# A nanobody on a helical face of a Chitinophaga terpene synthase

The site is a groove between helices, and it asks for two kinds of chemistry at once. Its floor is greasy, lined with valine, alanine, phenylalanine and isoleucine, so it rewards side chains that shed water easily. Around that floor sit charged residues, mostly acidic with a lysine among them, and these penalize a binder that buries the wrong charge or leaves a charge unpaired. The target is a terpene synthase from Chitinophaga, one of a family of enzymes that build terpenes from isoprenoid precursors; the chain used here may be a single domain of it. The binder is a nanobody, a single antibody domain that reaches its target mainly through three loops, CDR1, CDR2 and CDR3.

Target: MATDSLDITANIPLSDEVFSDEKVQRITQICRNTICFANDLFSLGKEMAHSHLGAEFNLVTILVRERDLSIESAIYEAVAIHDQSVENFIKISEQIYRFDEKTNRLLEKYVAAMGFLMKGNIDWSTKDIIRYPHI

Starting nanobody: QVQLVESGGGLVQPGGSLRLSCAASGFTIRSSDMYWVRQAPGKGPEWLSHMEAFLGDTKYTDSVKGRFTISRDNAKNTLYLQMNSLKPDDTAVYYCVAIRPLHIGSEYWGQGTQVTVSS

Predicted starting complex, target first:
Amino acid sequence: MATDSLDITANIPLSDEVFSDEKVQRITQICRNTICFANDLFSLGKEMAHSHLGAEFNLVTILVRERDLSIESAIYEAVAIHDQSVENFIKISEQIYRFDEKTNRLLEKYVAAMGFLMKGNIDWSTKDIIRYPHI
Amino acid sequence: QVQLVESGGGLVQPGGSLRLSCAASGFTIRSSDMYWVRQAPGKGPEWLSHMEAFLGDTKYTDSVKGRFTISRDNAKNTLYLQMNSLKPDDTAVYYCVAIRPLHIGSEYWGQGTQVTVSS
């Protein structure tokens, strides 16, 4: 799963004006950050076991070190950071539909595509069948 | 605090119709994967219908396709299930289920509403 929003941009033809909008840029960056937070949460065990360098830059490891937290407390705080980022994405995404009807329909697809990236990243990492039952 | 409250169940004759509602609070259904799930006595849960987060694409299991319609009203934060051509086999407790796909560990169930289809 790509953590880079370049694939999203290439597939949905937003004009330069629309893509440069402050709130459109903000939700795009929030999507990138949210994916990074989730990756840190789900890769922690592997990074701790197999790579000292990767663990050094992991959000959870940083929280343990910088805030003197237990690993469990640091995981809780990292989940809170991730979920707050998600709340900001949702809130701001509701405020971008200020263009013509055609552009707003493209923006709905853009928001949904970012949602799909964040969702898919979690699904791959958790392997939680009950989370998305197939109909 | 996340809450899902189902309503609209009851006793109905075969061939009849009911409309179930699910009022959501503490989260936005627009950004959630929403489902209707039923459980008949002595059986496991059956996932009937899905309303996808954001664009709202819908899916149905074969047993209800063409008879049941899932819909949502984002302004009222409410999910609906229109049930037509009801059969005795549709007798079950019906649950509204929300999965917030972007949040970690976010699956929520309502308390359910009883639907009884009796000849």
């Amino acid at each position: 799963m790509a953590t880079d929003s370049l694939d999203i941009t290439a597939n949905i033809p937003l004009s330069d004006e629309v893509f440069s909008d402050e709130k459109v840029q903000r939700i795009t960056q929030i999507c990138r950050n949210t994916i990074c937070f989730a990756n840190d949460l789900f890769s922690l065990g592997k990074e701790m076991a197999h790579s000292h360098l990767g663990a050094e830059f992991n959000l959870v490891t940083i929280l343990v070190r910088e805030r003197d937290l237990s690993i469990e407390s640091a995981i809780y705080e990292a989940v809170a950071i991730h979920d707050q980022s998600v709340e900001n994405f949702i809130k701001i995404s509701e405020q971008i539909y200020r263009f013509d009807e055609k552009t707003n329909r493209l923006l709905e697809k853009y928001v949904a595509a970012m949602g799909f990236l964040m969702k898919g990243n979690i699904d791959w990492s958790t392997k939680d069948i009950i989370r998305y039952p197939h109909i | 605090q996340v809450q899902l409250v189902e309503s609209g169940g009851g006793l109905v004759q075969p061939g009849g119709s009911l409309r179930l509602s699910c009022a959501a609070s503490g989260f936005t259904i627009r950004s959630s994967d929403m489902y209707w799930v039923r459980q008949a006595p002595g059986k496991g849960p059956e996932w009937l219908s899905h309303m996808e987060a954001f664009l709202g694409d819908t899916k149905y299991t074969d047993s209800v396709k063409g008879r049941f319609t899932i819909s949502r009203d984002n302004a009222k934060n409410t999910l609906y299930l229109q049930m037509n051509s009801l059969k005795p086999d549709d007798t079950a407790v019906y649950y509204c289920v929300a999965i917030r796909p972007l949040h970690i560990g976010s699956e929520y169930w309502g308390q359910g509403t009883q639907v009884t289809v009796s000849s």

Everything here is computed, not measured: the complexes are predicted structures, and each verdict on binding comes from how favorable the predicted interface looks. Residues are numbered sequentially along each chain, so nanobody numbers may differ from the usual antibody schemes.

In the starting complex, CDR1 brings charge: R30 pairs with target E94, and D33 with target K119. CDR2 lays F54 and L55 near target A112. CDR3 reaches deepest, with L102 against target V86, F89 and G115, H103 beside target D83 and V86, and I104 against target V79 and H82. Each design below changes the parent sequence, meaning the best one so far.

## 1. S31V/L55R

This design makes two edits to the starting nanobody. S31, in CDR1, rests against target I90. L55, in CDR2, lies against target E108 and A112. The edits put valine at the first position and arginine at the second.

The pair is predicted to bind worse, so the parent sequence stays as it was. No reliable arrangement emerges for either new side chain. A plausible reason is that arginine brings bulk and charge to a spot where leucine had the small, nonpolar A112 as a neighbor, but the two edits were not separated.

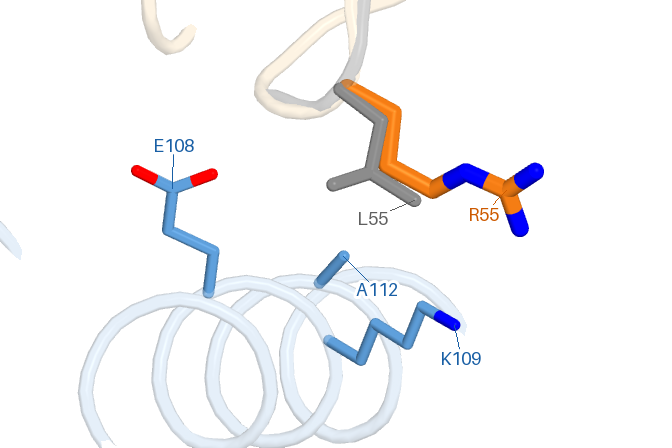
L55R laid onto the parent's pose, near target E108, K109 and A112, with the old side chain in gray, the new one in orange and the target's residues in blue. Each close-up shows one of several predicted models, with close polar atoms joined by dashes; some don't hold up in repeat predictions, and the text doesn't count them.

## 2. E107M

E107 sits late in CDR3, at the edge of the interface, where it only grazes target I130 and R131. The edit replaces this acidic side chain with methionine, which is similar in length but uncharged.

The design is predicted to bind worse, and the parent sequence is kept. The prediction does not place M107 with confidence, and the light contacts of the old residue explain little. Losing a negative charge close to the positive R131 may contribute.

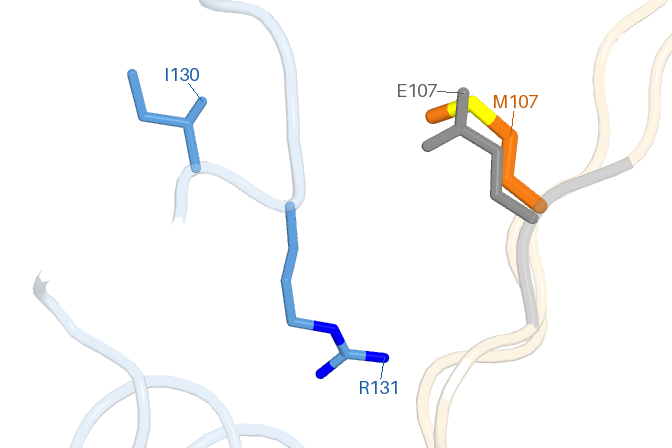
E107M near target I130 and R131.

## 3. T28R

T28 lies at the start of CDR1 and makes only slight contact with target E94. The edit swaps a short, neutral side chain for a long, positively charged one.

This design is predicted to bind better and becomes the parent sequence. R28 now forms a salt bridge with target E94 and lies along target I90. The gain comes despite losses in CDR3, where P101 and H103 give up backbone hydrogen bonds to target R131 and L102 moves off target K119. Opposite charges meeting at E94 are the likely reason.

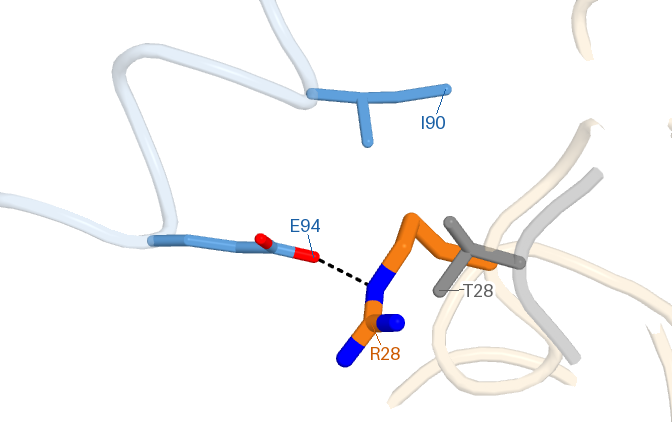
T28R near target I90 and E94.

## 4. H103L

In the parent sequence, which now carries R28, H103 sits in the middle of CDR3. It rests against target D83 and V86 and hydrogen-bonds to target E87. The edit puts leucine there, giving up the hydrogen bond for a purely nonpolar side chain.

The design is predicted to bind better, and L103 is carried forward. The pose shifts, and L103 settles among target F42, V79, H82 and I122, while its backbone hydrogen-bonds to target D83. Nearby, L102 leaves F89 and G115 for D83, and P101 gains contact with V86. Leucine probably suits this pocket because most of its neighbors are nonpolar too.

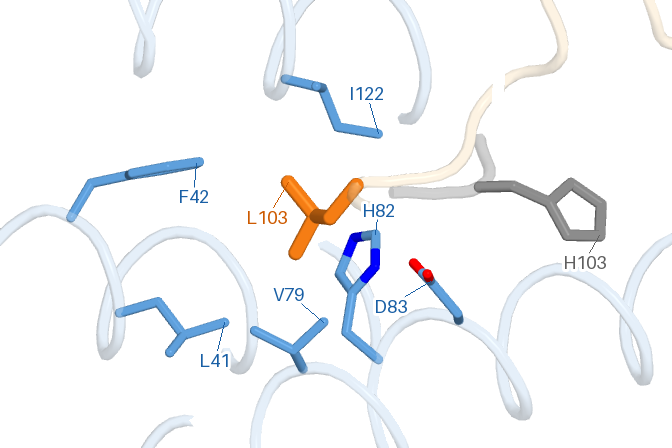
H103L, with the old binder laid onto the new pose, near target L41, F42, V79, H82, D83 and I122.

## 5. R30F/G105N

After that shift, R30 in CDR1 forms a salt bridge with target E108 instead of E94. G105, in CDR3, has no steady contact with the target. This design places phenylalanine at 30 and asparagine at 105.

Together the edits are predicted to bind better, and both enter the parent sequence. F30 lies against target V111 and A112, while N105 still touches nothing steadily. F54 loses its contact with target F89. Trading a salt bridge for nonpolar contact with V111 and A112 may account for the gain, although N105 was never tested apart from F30.

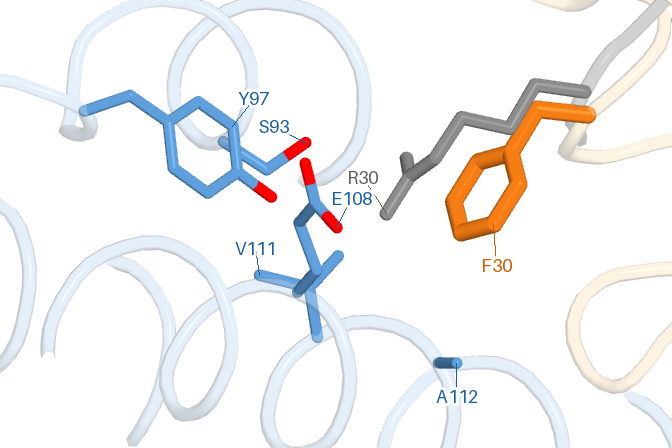
R30F near target S93, Y97, E108, V111 and A112.

## 6. E52S

E52, in CDR2, does two things in the parent sequence: it lies against target F116 and forms a salt bridge with target K119. Serine is too short to do much of either, and it carries no charge.

The design is predicted to bind about as well as its parent, so the parent sequence does not change. S52 has no steady contact with the target, while E107 picks up a hydrogen bond to target Y132. The salt bridge from position 52 therefore seems to add little overall, perhaps because the new hydrogen bond offsets its loss.

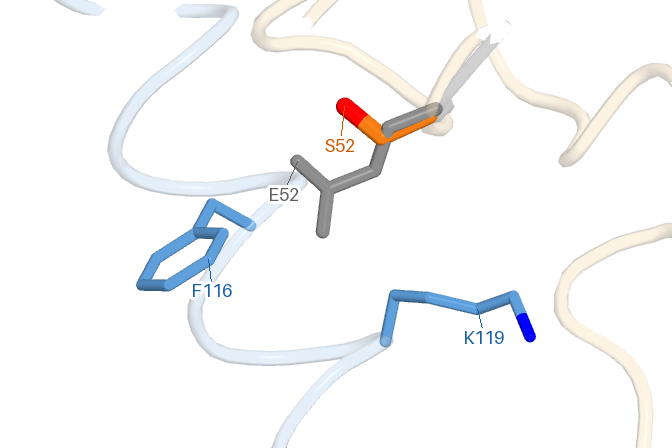
E52S near target F116 and K119.

## 7. S32A/E52V

Position 52 changes again, this time to valine, so the parent's E52 once more gives up its salt bridge with target K119. The second edit turns S32, a CDR1 residue with no steady target contact, into alanine.

This design is predicted to bind better, and both edits are carried forward. V52 keeps the contact with target F116 that serine lost, and A32 remains without a steady contact. A nonpolar side chain against the aromatic F116 is a reasonable explanation, but the contribution of A32 is unknown.

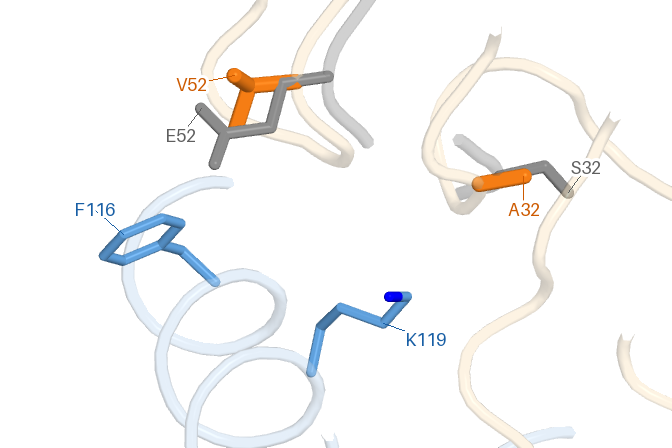
E52V and S32A near target F116 and K119.

## 8. F54H/L102E

F54, in CDR2, is surrounded by target A112, G115, F116 and K119. L102, in CDR3, rests against target D83 and V86. Here the phenylalanine becomes histidine, a smaller and more polar ring, and the leucine becomes glutamate.

The pair is predicted to bind much worse, and the parent sequence stands. Neither new side chain finds a dependable position. Glutamate would bring a negative charge toward the equally negative D83, which may be part of the trouble, though the design cannot say which edit costs more.

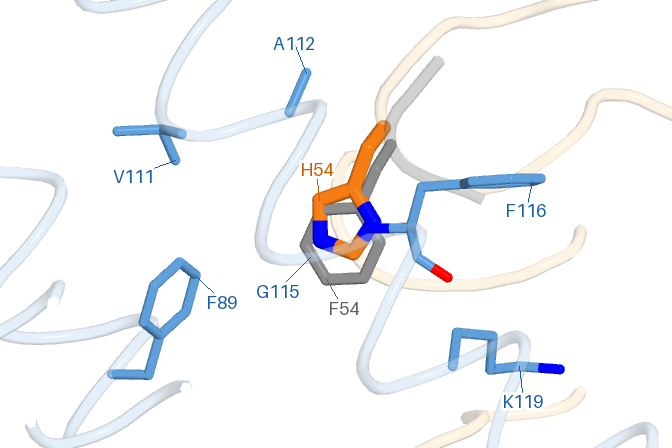
F54H laid onto the parent's pose, near target F89, V111, A112, G115, F116 and K119.

## 9. F54K/L102W

The same two positions change again. F54 has its neighbors at A112, G115, F116 and K119 of the target, and L102 its own at D83 and V86. Now lysine replaces the phenylalanine and tryptophan replaces the leucine.

The design is predicted to bind worse, so neither edit is kept. The nanobody adopts a different pose, in which W102 reaches target F89, I90, V111 and G115 while K54 merely brushes target E108. Tryptophan finds nonpolar company, but the lysine no longer covers the surface that F54 did, and that loss may outweigh the gain.

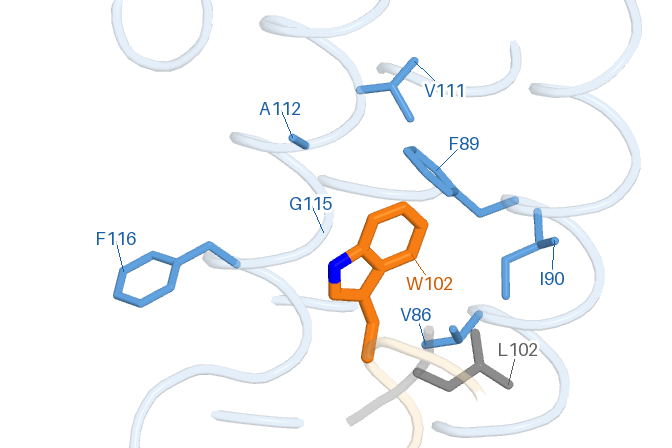
L102W, with the old binder laid onto the new pose, near target V86, F89, I90, V111, A112, G115 and F116.

## 10. F54V/L103Y

This time F54 is shortened to valine, which stays nonpolar but loses the ring. L103, held among target F42, V79, H82 and I122 with its backbone bonded to D83, becomes tyrosine.

The two edits are predicted to bind much worse, and the parent sequence is unchanged. The prediction gives no trustworthy placement for V54 or Y103. Tyrosine is larger than leucine and carries a polar hydroxyl, so it may fit poorly among those mostly nonpolar neighbors, but the smaller V54 could matter as well.

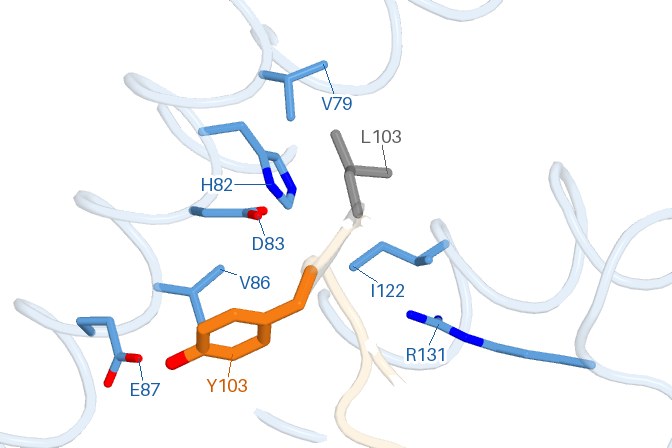
L103Y laid onto the parent's pose, near target V79, H82, D83, V86, E87, I122 and R131.

## 11. R28F/L103G

R28 forms its salt bridge with target E94 and lies along target I90. L103 fills the pocket around target F42, V79, H82 and I122. The edits make the arginine a phenylalanine and the leucine a glycine.

The design is predicted to bind much worse and is set aside. Neither F28 nor G103 is placed with confidence. Glycine has no side chain to offer the pocket, a likely cost, while F28 gives up the charge that paired with E94. The two effects cannot be told apart here.

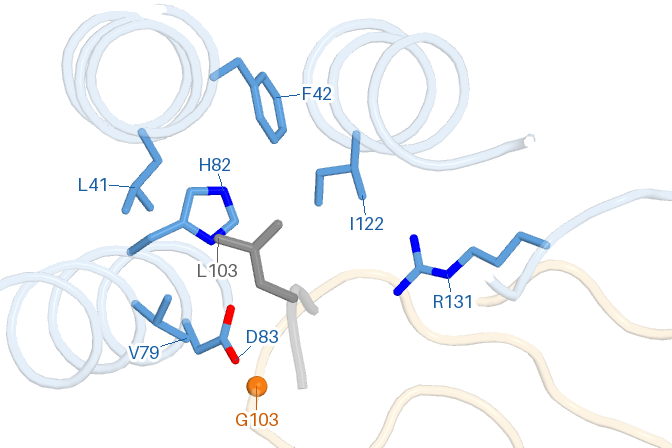
L103G laid onto the parent's pose, near target L41, F42, V79, H82, D83, I122 and R131.

## 12. L103H

A single edit returns position 103 to the histidine of the starting nanobody, now in a sequence that also carries R28, F30, A32, V52 and N105. The leucine it replaces touches target F42, V79, H82 and I122, with a backbone hydrogen bond to D83.

This design is predicted to bind much worse, and L103 stays. H103 no longer has a well-defined place. Since nothing else changed, the loss belongs to this edit, and the likely reason is that histidine is more polar than the leucine it replaces.

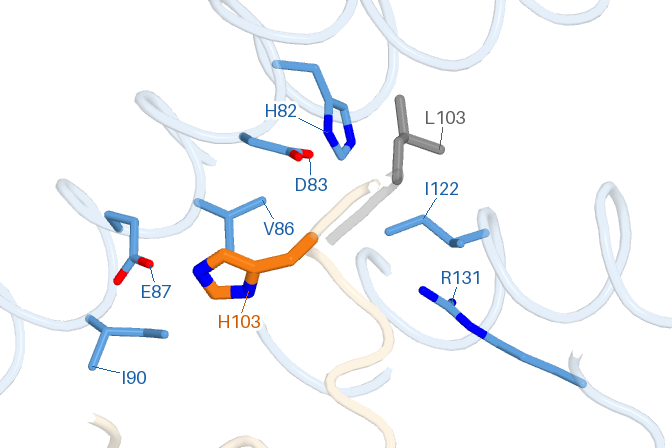
L103H laid onto the parent's pose, near target H82, D83, V86, E87, I90, I122 and R131.

## 13. R28Q/V52L

Glutamine replaces R28, the partner of target E94, keeping a polar side chain but losing the charge. Leucine replaces V52, which lies against target F116, making that side chain slightly larger.

Together they are predicted to bind worse, and the parent sequence is retained. Q28 still touches I90 and E94, with a hydrogen bond to E94 in place of the salt bridge. L52 loses its steady contact with F116, and K59 moves off target I135. Weaker pairing with E94 may explain part of the drop, but the change at 52 is mixed in with it.

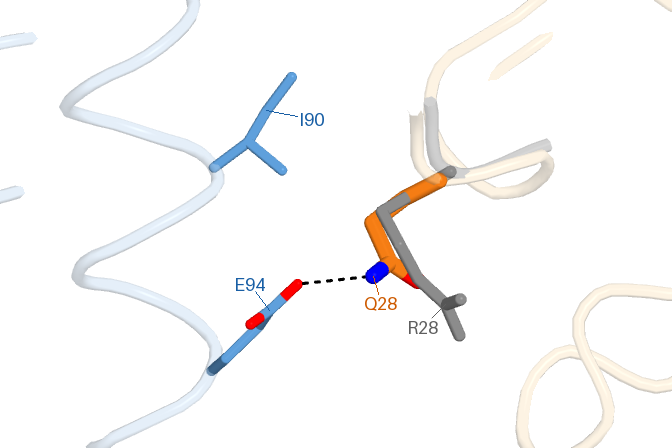
R28Q near target I90 and E94.

## 14. I104Y

I104, next to L103 in CDR3, lies against target V79, and its backbone hydrogen-bonds to target D83. The edit introduces tyrosine, a larger aromatic side chain with a hydroxyl.

The design is predicted to bind much worse, so I104 is kept. Y104 turns to target F42 and H82, and both the contact with V79 and the backbone bond to D83 disappear. L102 shifts from D83 to M118 and K119. The extra bulk of tyrosine probably disturbs how this part of CDR3 sits.

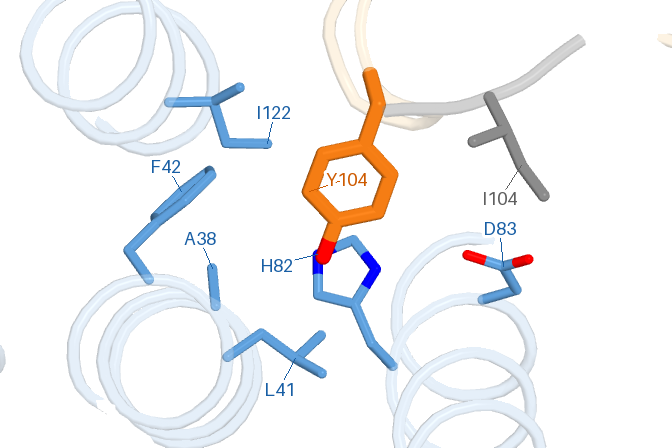
I104Y, with the old binder laid onto the new pose, near target A38, L41, F42, H82, D83 and I122.

## 15. L55F

L55 now lies against target A112 and F116. The edit keeps the position nonpolar but exchanges leucine for the larger, aromatic phenylalanine.

It is predicted to bind much worse, and the parent sequence keeps its leucine. F55 is not placed reliably. Because phenylalanine is nonpolar too, size or shape is a likelier culprit than polarity.

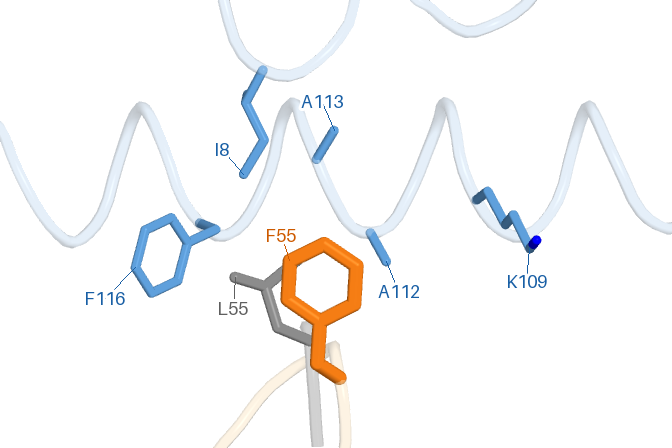
L55F near target I8, K109, A112, A113 and F116.

## 16. D33Q

D33, in CDR1, forms a salt bridge with target K119 but also sits close to target D123, which has the same charge. Glutamine stays polar and removes the negative charge, ending both the attraction and the repulsion.

The design is predicted to bind much worse, and D33 remains. Q33 has no dependable position. The attraction to K119 appears to be worth more than relief from D123.

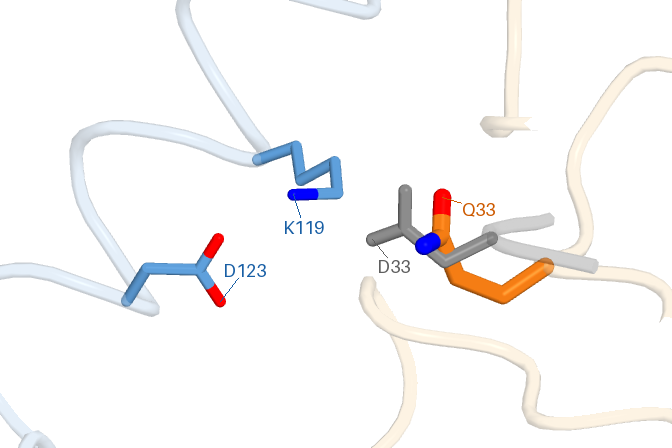
D33Q near target K119 and D123.

## 17. D33L

The same aspartate, between target K119 and D123, now gives way to leucine, which is neither charged nor polar.

This edit, too, is predicted to bind much worse, and the parent sequence is unchanged. L33 is left without a confident placement. Like glutamine, leucine cannot pair with K119, so the lost charge is again the simplest explanation.

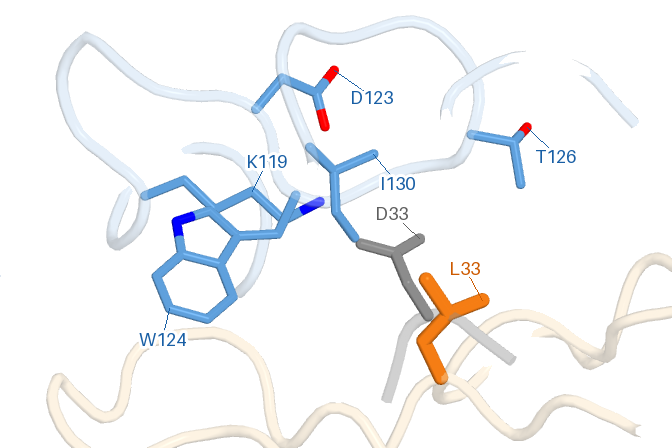
D33L near target K119, D123, W124, T126 and I130.

## 18. F54Y

F54 again holds its place among target A112, G115, F116 and K119. Tyrosine keeps the aromatic ring and adds a single hydroxyl, the mildest change tried at this position.

The design is predicted to bind much worse, and F54 stays. Y54 does not settle into a trustworthy pose. The added polar group may be unwelcome beside A112 and F116, though the contacts alone do not explain so large a drop.

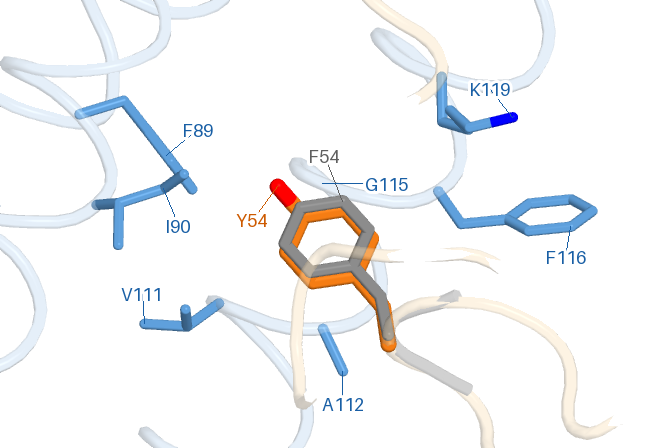
F54Y laid onto the parent's pose, near target F89, I90, V111, A112, G115, F116 and K119.

## The best design

The S32A/E52V design remains the best, and it also carries T28R, H103L, R30F and G105N.

Final nanobody: QVQLVESGGGLVQPGGSLRLSCAASGFRIFSADMYWVRQAPGKGPEWLSHMVAFLGDTKYTDSVKGRFTISRDNAKNTLYLQMNSLKPDDTAVYYCVAIRPLLINSEYWGQGTQVTVSS

It is predicted to bind much better than the starting nanobody, and its interface is predicted with confidence. Whether it binds in reality is unknown.

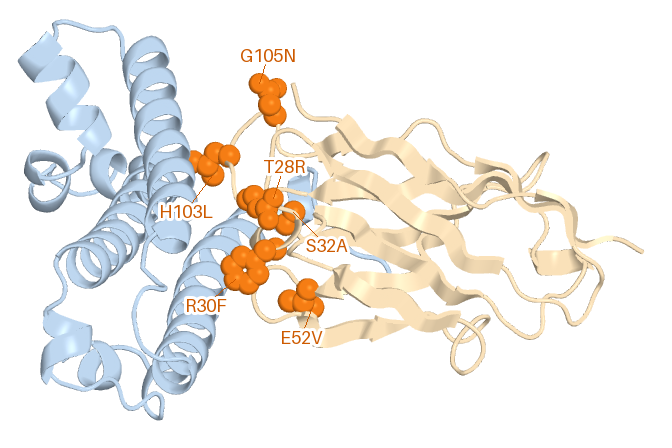
The whole final complex, with the target in pale blue, the nanobody in pale orange and the side chains that differ from the start as orange spheres.

## What this target wants from a binder

The predictions favor a nonpolar core framed by a few well-placed charges. In CDR3, position 103 wants leucine, to sit among target F42, V79 and I122. Histidine there is predicted to be worse in single edits made in both directions, and tyrosine and glycine also fared badly, though each came with a second edit. Isoleucine is favored over tyrosine at 104, beside target V79. Leucine at 102 survives, but its replacements were tried only alongside changes at 54.

In CDR2, phenylalanine is favored at 54, against target A112, G115 and F116. Even tyrosine is predicted to be much worse, while histidine, lysine and valine were tested only in pairs. Leucine suits 55, where phenylalanine alone does badly and arginine did no better in company. At 52 the salt bridge to target K119 looks dispensable, and valine against target F116 looks favorable, with the caveat that S32A arrived with it.

In CDR1, charge has to match its partner. Arginine at 28 answers target E94, and aspartate at 33 answers target K119; neither glutamine nor leucine can stand in for that aspartate. Phenylalanine at 30, facing target V111 and A112, appears helpful, although it came with G105N.

What the predictions advise against is polar or oversized side chains in the nonpolar pockets, and the loss of the negative charge that faces K119. They also caution against judging a residue by its contacts alone: E107 barely meets the target, yet replacing it with methionine is predicted to weaken binding.